# Side-chain substitutions in a minibinder against ribosomal protein eS6

A binder at this site had to cover a stretch of β-sheet along with the loops around it, where exposed backbone, prolines and a phenylalanine lay among charged side chains. The chemical problem was to bury the nonpolar surfaces without stranding their polar neighbours. The target was small ribosomal subunit protein eS6 from Halobacteriales, and the binder was a three-helix protein of 66 residues. All structures and binding outcomes here were computed, and none was measured.

Target sequence: MADFTVVVADPDEGATHQRAVDGQDANRFIGRSIGDEVDGSAVGLDGYTVEITGGSDTAGRPMREDVAGSALTSILVDGGTGFEPTREGERKRITVRGREVGEETRQINATIAERGERAVADLLGDGDADDTDDEGDE

Starting binder: MTKAERNFLSAFNLTAKTYLRFMRRGEPEEAGMTMESFYRTVKGLFKKNPKLKELFFEGYEEVLKQ

This is the structural model for those sequences.
Amino acid sequence: MADFTVVVADPDEGATHQRAVDGQDANRFIGRSIGDEVDGSAVGLDGYTVEITGGSDTAGRPMREDVAGSALTSILVDGGTGFEPTREGERKRITVRGREVGEETRQINATIAERGERAVADLLGDGDADDTDDEGDE
Amino acid sequence: MTKAERNFLSAFNLTAKTYLRFMRRGEPEEAGMTMESFYRTVKGLFKKNPKLKELFFEGYEEVLKQ
């Protein structure tokens, strides 16, 4: 059974939202790829659309946009990605996950692509006046 | 700290955990790809909420110390 976390970036509010997704909502992501849009109802955002920007599997293997499918693939890389302390110019084989969300997915990174009519706070049920602790989710 | 800042750090920490796991396994290319993916997803927030940019880079420096 698919069970993963979706991190949704909301540029208009300058915030992120993190949603645990399972069951039928998780199935909405299965078969979608980096760059695809998913109905926001899958993350509690009725009327919105989110775009998948990346993700990783349960072992932490990153999804790579230019690799088709959802299977593990060995690719040859010849430099760093800008956030890694590796030697430049050396070619290394690394294992990545394909661009497609599968049952092995653990985390999906997404951004709001189209906004709906209702505010995110109203849809996610966190519209109380006091947001200084995490007990405001009654 | 604001709720937006706490939520951002929570999401960052998911990525940082994965990053450190790869670094401990001697797989820095995978660590870098994981962090880059998160950065590309959230960098669009920094204009509206510049504090998140500070939190990201401060958090990344802390991850590098471990």

Each trial made substitutions in the template, meaning the best design so far, and was judged against it. Substitutions always refer to the binder.

1. A11L/M33I changed an alanine in helix 1 that rested on target V7 and a methionine in helix 2 that lay across target P62, R64 and V96. The pair left an about equally good predicted binder, and the starting design remained the template. L11 added target T16, I33 kept only P62, and binder S10 lost its hydrogen bond to target Q18. The gains and losses may have cancelled.

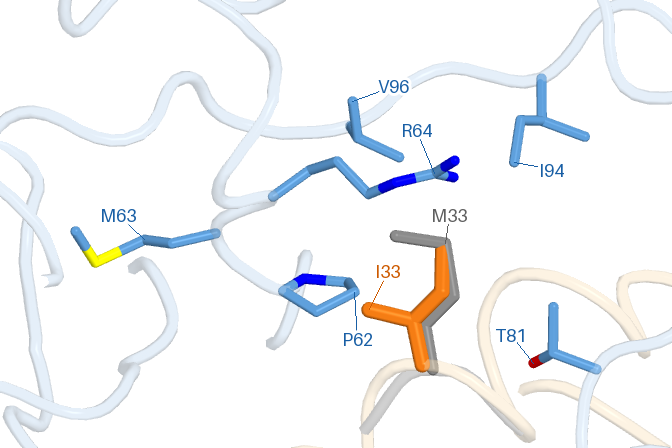
M33I near target P62, R64 and V96, with the old side chain gray, the new one orange and target residues blue. Here and below, any dashes link polar atoms that lie close in one sampled model; the discussion ignores those that don't recur across predictions.

2. F22Q/M33P replaced the helix 1 ring that covered target G60, R61 and P62, together with the same methionine. The binding prediction was essentially unchanged, and neither substitution was kept. Q22 hydrogen-bonded to the G60 backbone, while P33 touched target P62 and T81. New contacts from binder L14 and T15 to the target sheet perhaps offset the lost ring and the usual cost of a helical proline.

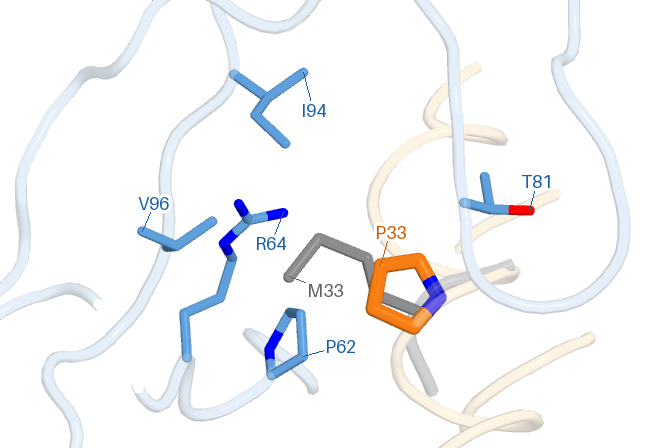
M33P with target P62, R64, T81 and V96.

3. M33D alone put a carboxylate where the methionine had spanned target P62, R64 and V96. It was a predicted setback and was dropped. D33 kept P62 and formed a salt bridge with R64, but no longer reached V96. Isoleucine and proline had also given up V96, so the likelier problem was desolvating a charge in a partly nonpolar spot.

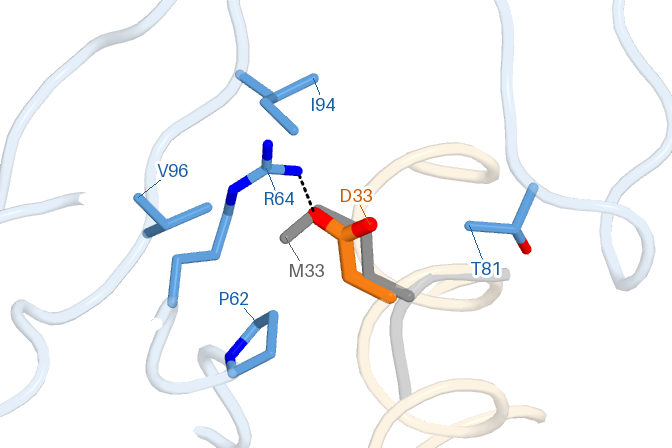
M33D with target P62, R64 and V96.

4. S10Y/G44W enlarged a helix 1 serine that hydrogen-bonded to target Q18 and a helix 2 glycine that grazed target P11. Computed affinity turned out lower, and the template stood. Y10 leaned against Q18 without the hydrogen bond, and W44 met P11. Either the lost bond or the added bulk could have been responsible.

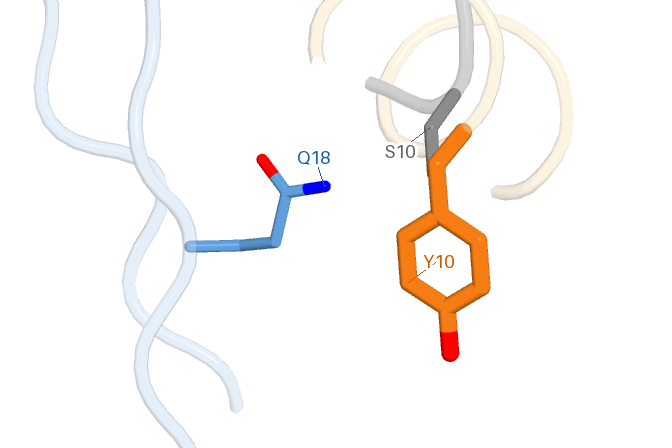
S10Y beside target Q18.

5. G44A/F56W added a methyl group near target P11 and enlarged the helix 3 ring that contacted target F83. Predicted affinity went down, so the pair was discarded. A44 reached P11 and W56 still met F83, but binder Y19 lost its hydrogen bond to the F83 backbone and binder M23 left target P85. The larger indole may have displaced that loop, although an effect of the alanine could not be excluded.

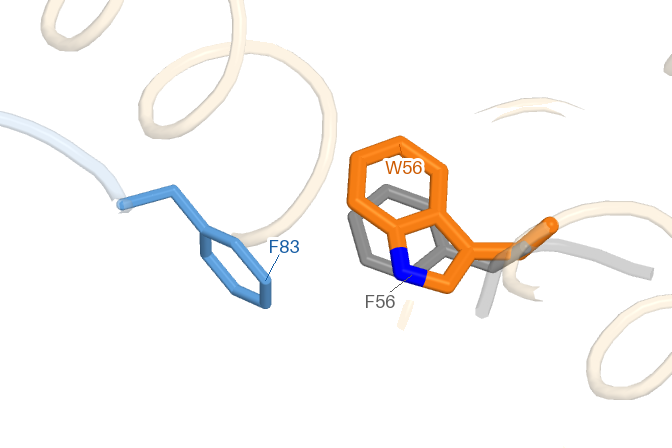
F56W beside target F83.

6. F8W/L52M altered residues in helices 1 and 3 that only skimmed target T16 and G14, respectively. It left a weaker binder in the prediction and was not kept. Both new side chains remained just as marginal, and the contacts did not explain the decline.

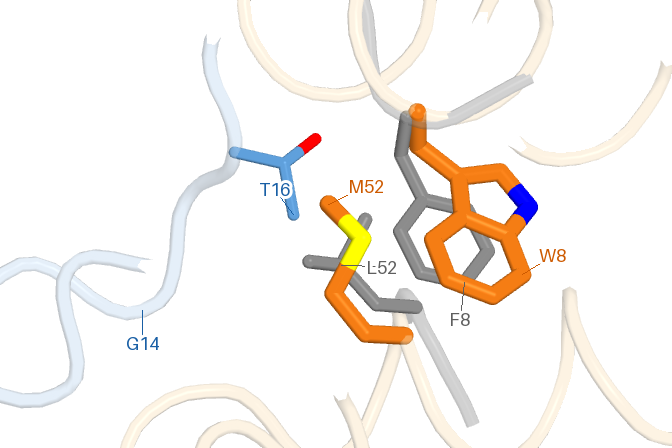
F8W and L52M with target T16 and G14.

7. E30L/T34I changed adjacent turns of helix 2. The glutamate had formed a salt bridge with target R61 and touched I94, while the threonine had scarcely reached target G60 and P62. Predicted binding improved greatly, and this variant became the template. L30 retained I94, and both new side chains settled against P62. Nonpolar burial there apparently outweighed the loss of the R61 salt bridges from binder E30 and E27, though neither substitution could be credited separately.

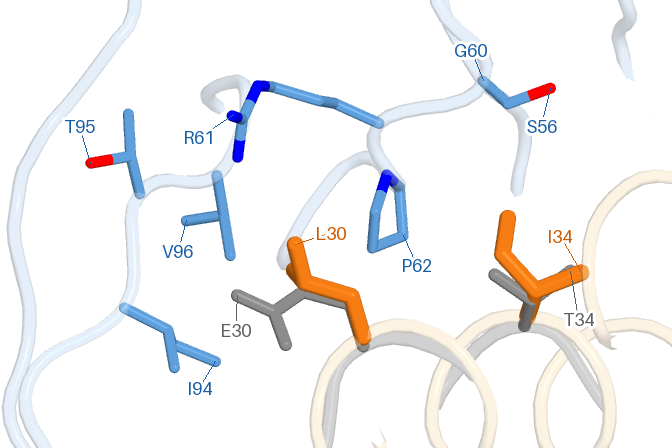
E30L and T34I with target G60, R61, P62 and I94.

8. Y19Q/G32Y replaced the helix 1 tyrosine bonded to the backbone of target F83 and a helix 2 glycine at the fringe of target F83 and E84. This was a computed setback, and the template was retained. Y32 contacted target G82 and E84, but Q19 found no stable partner and binder M35 lost F83. The new ring probably failed to compensate for a looser hold on F83.

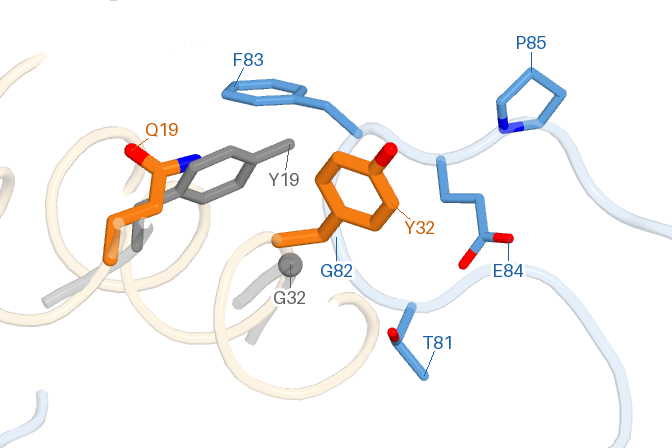
Y19Q and G32Y along the target loop from T81 to P85.

9. F56V shrank the helix 3 side chain that lay against target F83. Modelled affinity came out lower, and phenylalanine stayed. V56 made no lasting target contact, and binder Y60 lost its hydrogen bond to the F83 backbone. Together with the tryptophan variant, this suggested a space well matched to phenylalanine.

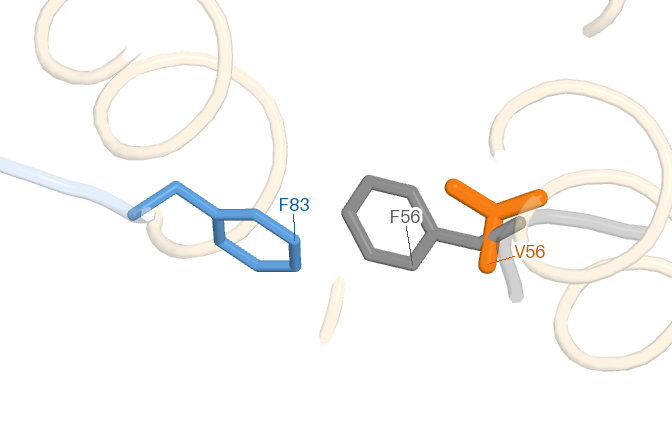
F56V beside target F83.

10. R21M removed a charge from helix 1, where the arginine had brushed target A59 and G60. Predicted affinity went up, and M21 joined the template. The methionine itself only grazed A59, while a salt bridge appeared between binder R40 and target E65. Less positive charge near target R61 might have helped, but the local contacts offered little explanation.

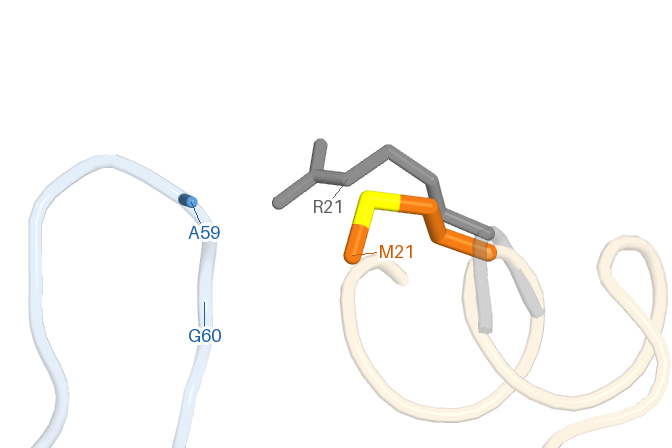
R21M with target A59 and G60.

11. S10T/S37R replaced serines in helices 1 and 2 that, in this template, hydrogen-bonded to target Q18 and N109, respectively. The pair left a far weaker predicted binder and was rejected. T10 touched Q18 without bonding, and R37 traded N109 for the backbone of target T53 and M63. Binder N7 also lost its backbone bond to target T16. A long arginine may have unsettled the close fit against the sheet, but the threonine could have contributed.

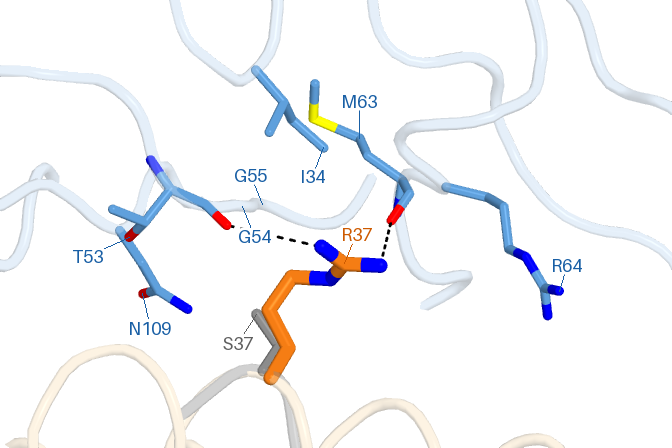
S37R with target T53, G54, M63 and N109.

12. E27M/L52K changed a loop glutamate at the edge of target R61 and the helix 3 leucine near target G14. The binding prediction weakened, and neither was adopted. M27 had no persistent contact, and K52 bonded to the G14 backbone while binder K48 lost touch with G14. Both variants lacking L52 had now fared worse, so the leucine perhaps supported the binder's own fold, though it was never changed alone.

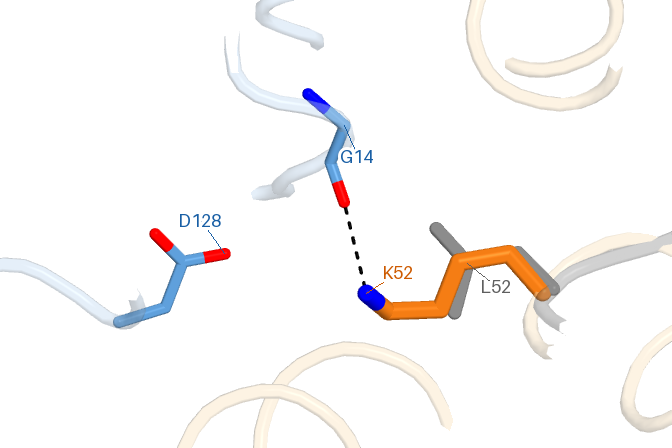
L52K with target G14 and D128.

13. M1V/F22I altered the first residue, which had no regular target partner, and the ring lying over target G60 and R61. It was likely a setback for predicted binding, and the template held. V1 remained unengaged, I22 reached only G60, and binder M23 lost target P85. Isoleucine plausibly covered less of the loop while offering no hydrogen bond in return.

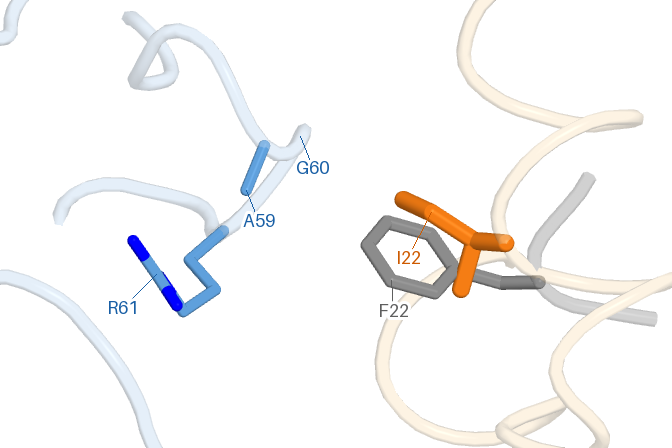
F22I with target A59, G60 and R61.

14. M23I introduced a branched side chain where helix 1 met target P85. Computed affinity turned out about the same, so methionine stayed. I23 preserved the contact, suggesting that either nonpolar shape could serve there.

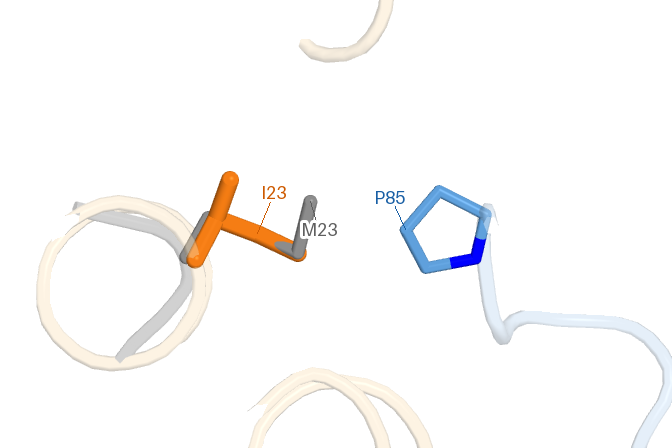
M23I beside target P85.

15. K48Y replaced a lysine late in helix 2 that ran along target D12, E13 and G14. Predicted affinity fell sharply, and the lysine was retained. Y48 abandoned those residues for target P11. The rigid ring seemed unable to follow this acidic turn as a flexible chain could, and the lost positive charge may have added to the cost.

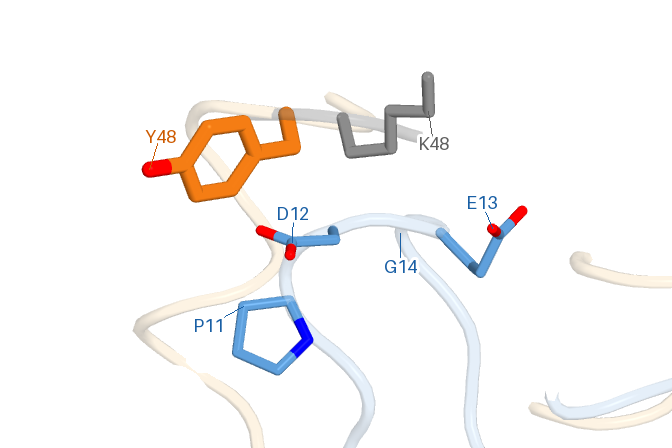
K48Y with target P11, D12, E13 and G14.

16. I34F/E36V changed the helix 2 isoleucine on target P62 and a glutamate loosely adjoining target T81, G82 and F83. It left a much weaker binder in the prediction and was dropped. F34 added target S56 and V36 met G82 and F83, but binder S37 lost its bond to target N109, and binder M23 and M35 lost target P85 and F83, respectively. The ring may have wedged the helix out of position, although valine's poor helix propensity was another candidate.

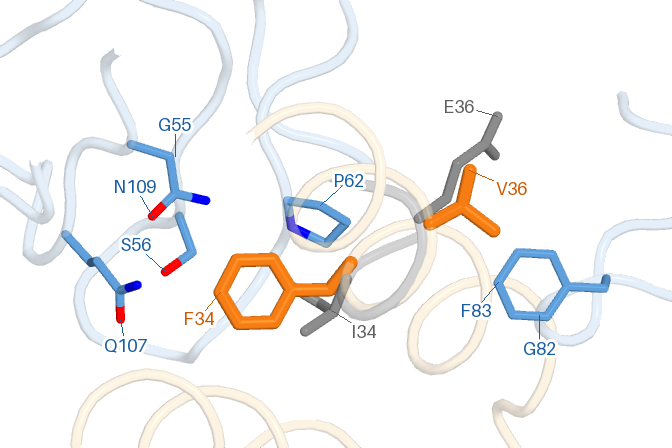
I34F and E36V with target S56, P62, G82, F83 and N109.

17. F22N/L64K replaced the ring over target G60 and R61 and a helix 3 leucine just within reach of target P85. Predicted binding improved, and both substitutions entered the template. N22 hydrogen-bonded to the G60 backbone, and K64 formed a salt bridge with target E84. Helix 1 also gained contacts, from binder A11 to target Q18 and from binder L14 to target T5 and Q107. An amide appeared to suit the exposed backbone, as glutamine had made the same bond in an otherwise different, neutral variant.

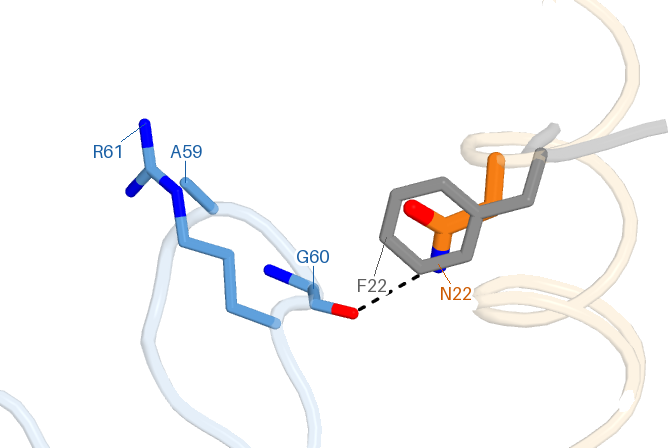
F22N with target A59, G60 and R61.

18. K48L/Y60F removed the charge beside target D12, E13 and G14, and the hydroxyl from a helix 3 tyrosine that touched target F83 and bonded to E84. The prediction was a wash, and the template stood. L48 kept the lysine's contacts, while F60 held F83 but lost E84. Set against K48Y, this implied that fitting along the turn mattered more than charge.

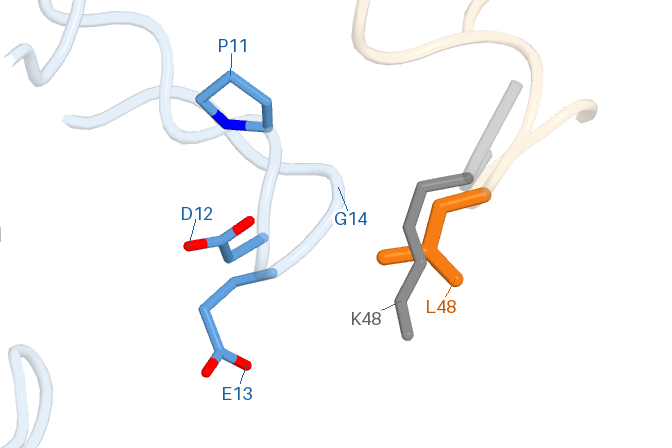
K48L with target P11, D12, E13 and G14.

19. M21R/K64L restored two starting residues, replacing a methionine that now rested on target A59 and the lysine paired with target E84. Computed affinity turned out essentially unchanged, so the template was kept. R21 contacted A59 and bonded to the backbone of target T58, whereas L64 had no consistent partner. M21 and K64 therefore seemed jointly dispensable once N22 was present, pointing to the asparagine as the main contributor in trial 17.

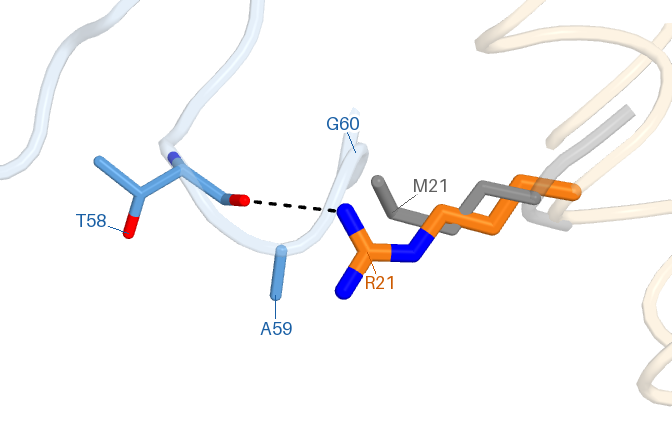
M21R with target T58, A59 and G60.

The best design overall came from trial 17 and carried R21M/F22N/E30L/T34I/L64K. It ranked far above the start in predicted binding, and its interface was modelled with confidence.

Final binder: MTKAERNFLSAFNLTAKTYLMNMRRGEPELAGMIMESFYRTVKGLFKKNPKLKELFFEGYEEVKKQ

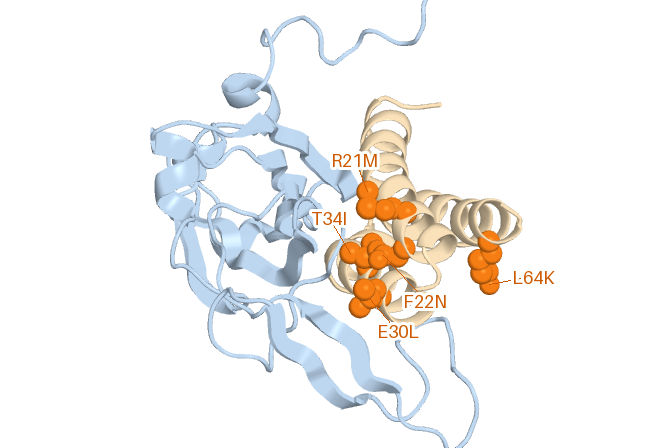
The final complex, with the target pale blue, the binder pale orange and the side chains of R21M/F22N/E30L/T34I/L64K as orange spheres.

The predictions most strongly favored aliphatic cover around target P62 and I94, supplied by binder L30 and I34 together, with an uncharged residue at 33. Beside that patch, they favored a short amide at binder position 22 to meet the backbone of target G60. Target F83 was best served by an aromatic surround of binder Y39, F56, F57 and Y60, with phenylalanine the preferred size at 56. Along the sheet, the best design kept small hydrogen-bonding residues, binder S10, S37 and T41, while binder L45 and a non-aromatic chain at 48 followed the target turn from P11 to G14. Binder positions 21, 23 and 64 appeared more forgiving.

The predictions disfavored aspartate at binder position 33, valine at 56 and especially tyrosine at 48. Paired substitutions argued, less specifically, against enlarging positions 10, 37 and 44, placing a ring at 34, or replacing Y19 and L52. A new salt bridge or hydrogen bond was no guarantee of better predicted binding, particularly when it displaced a contact already in place.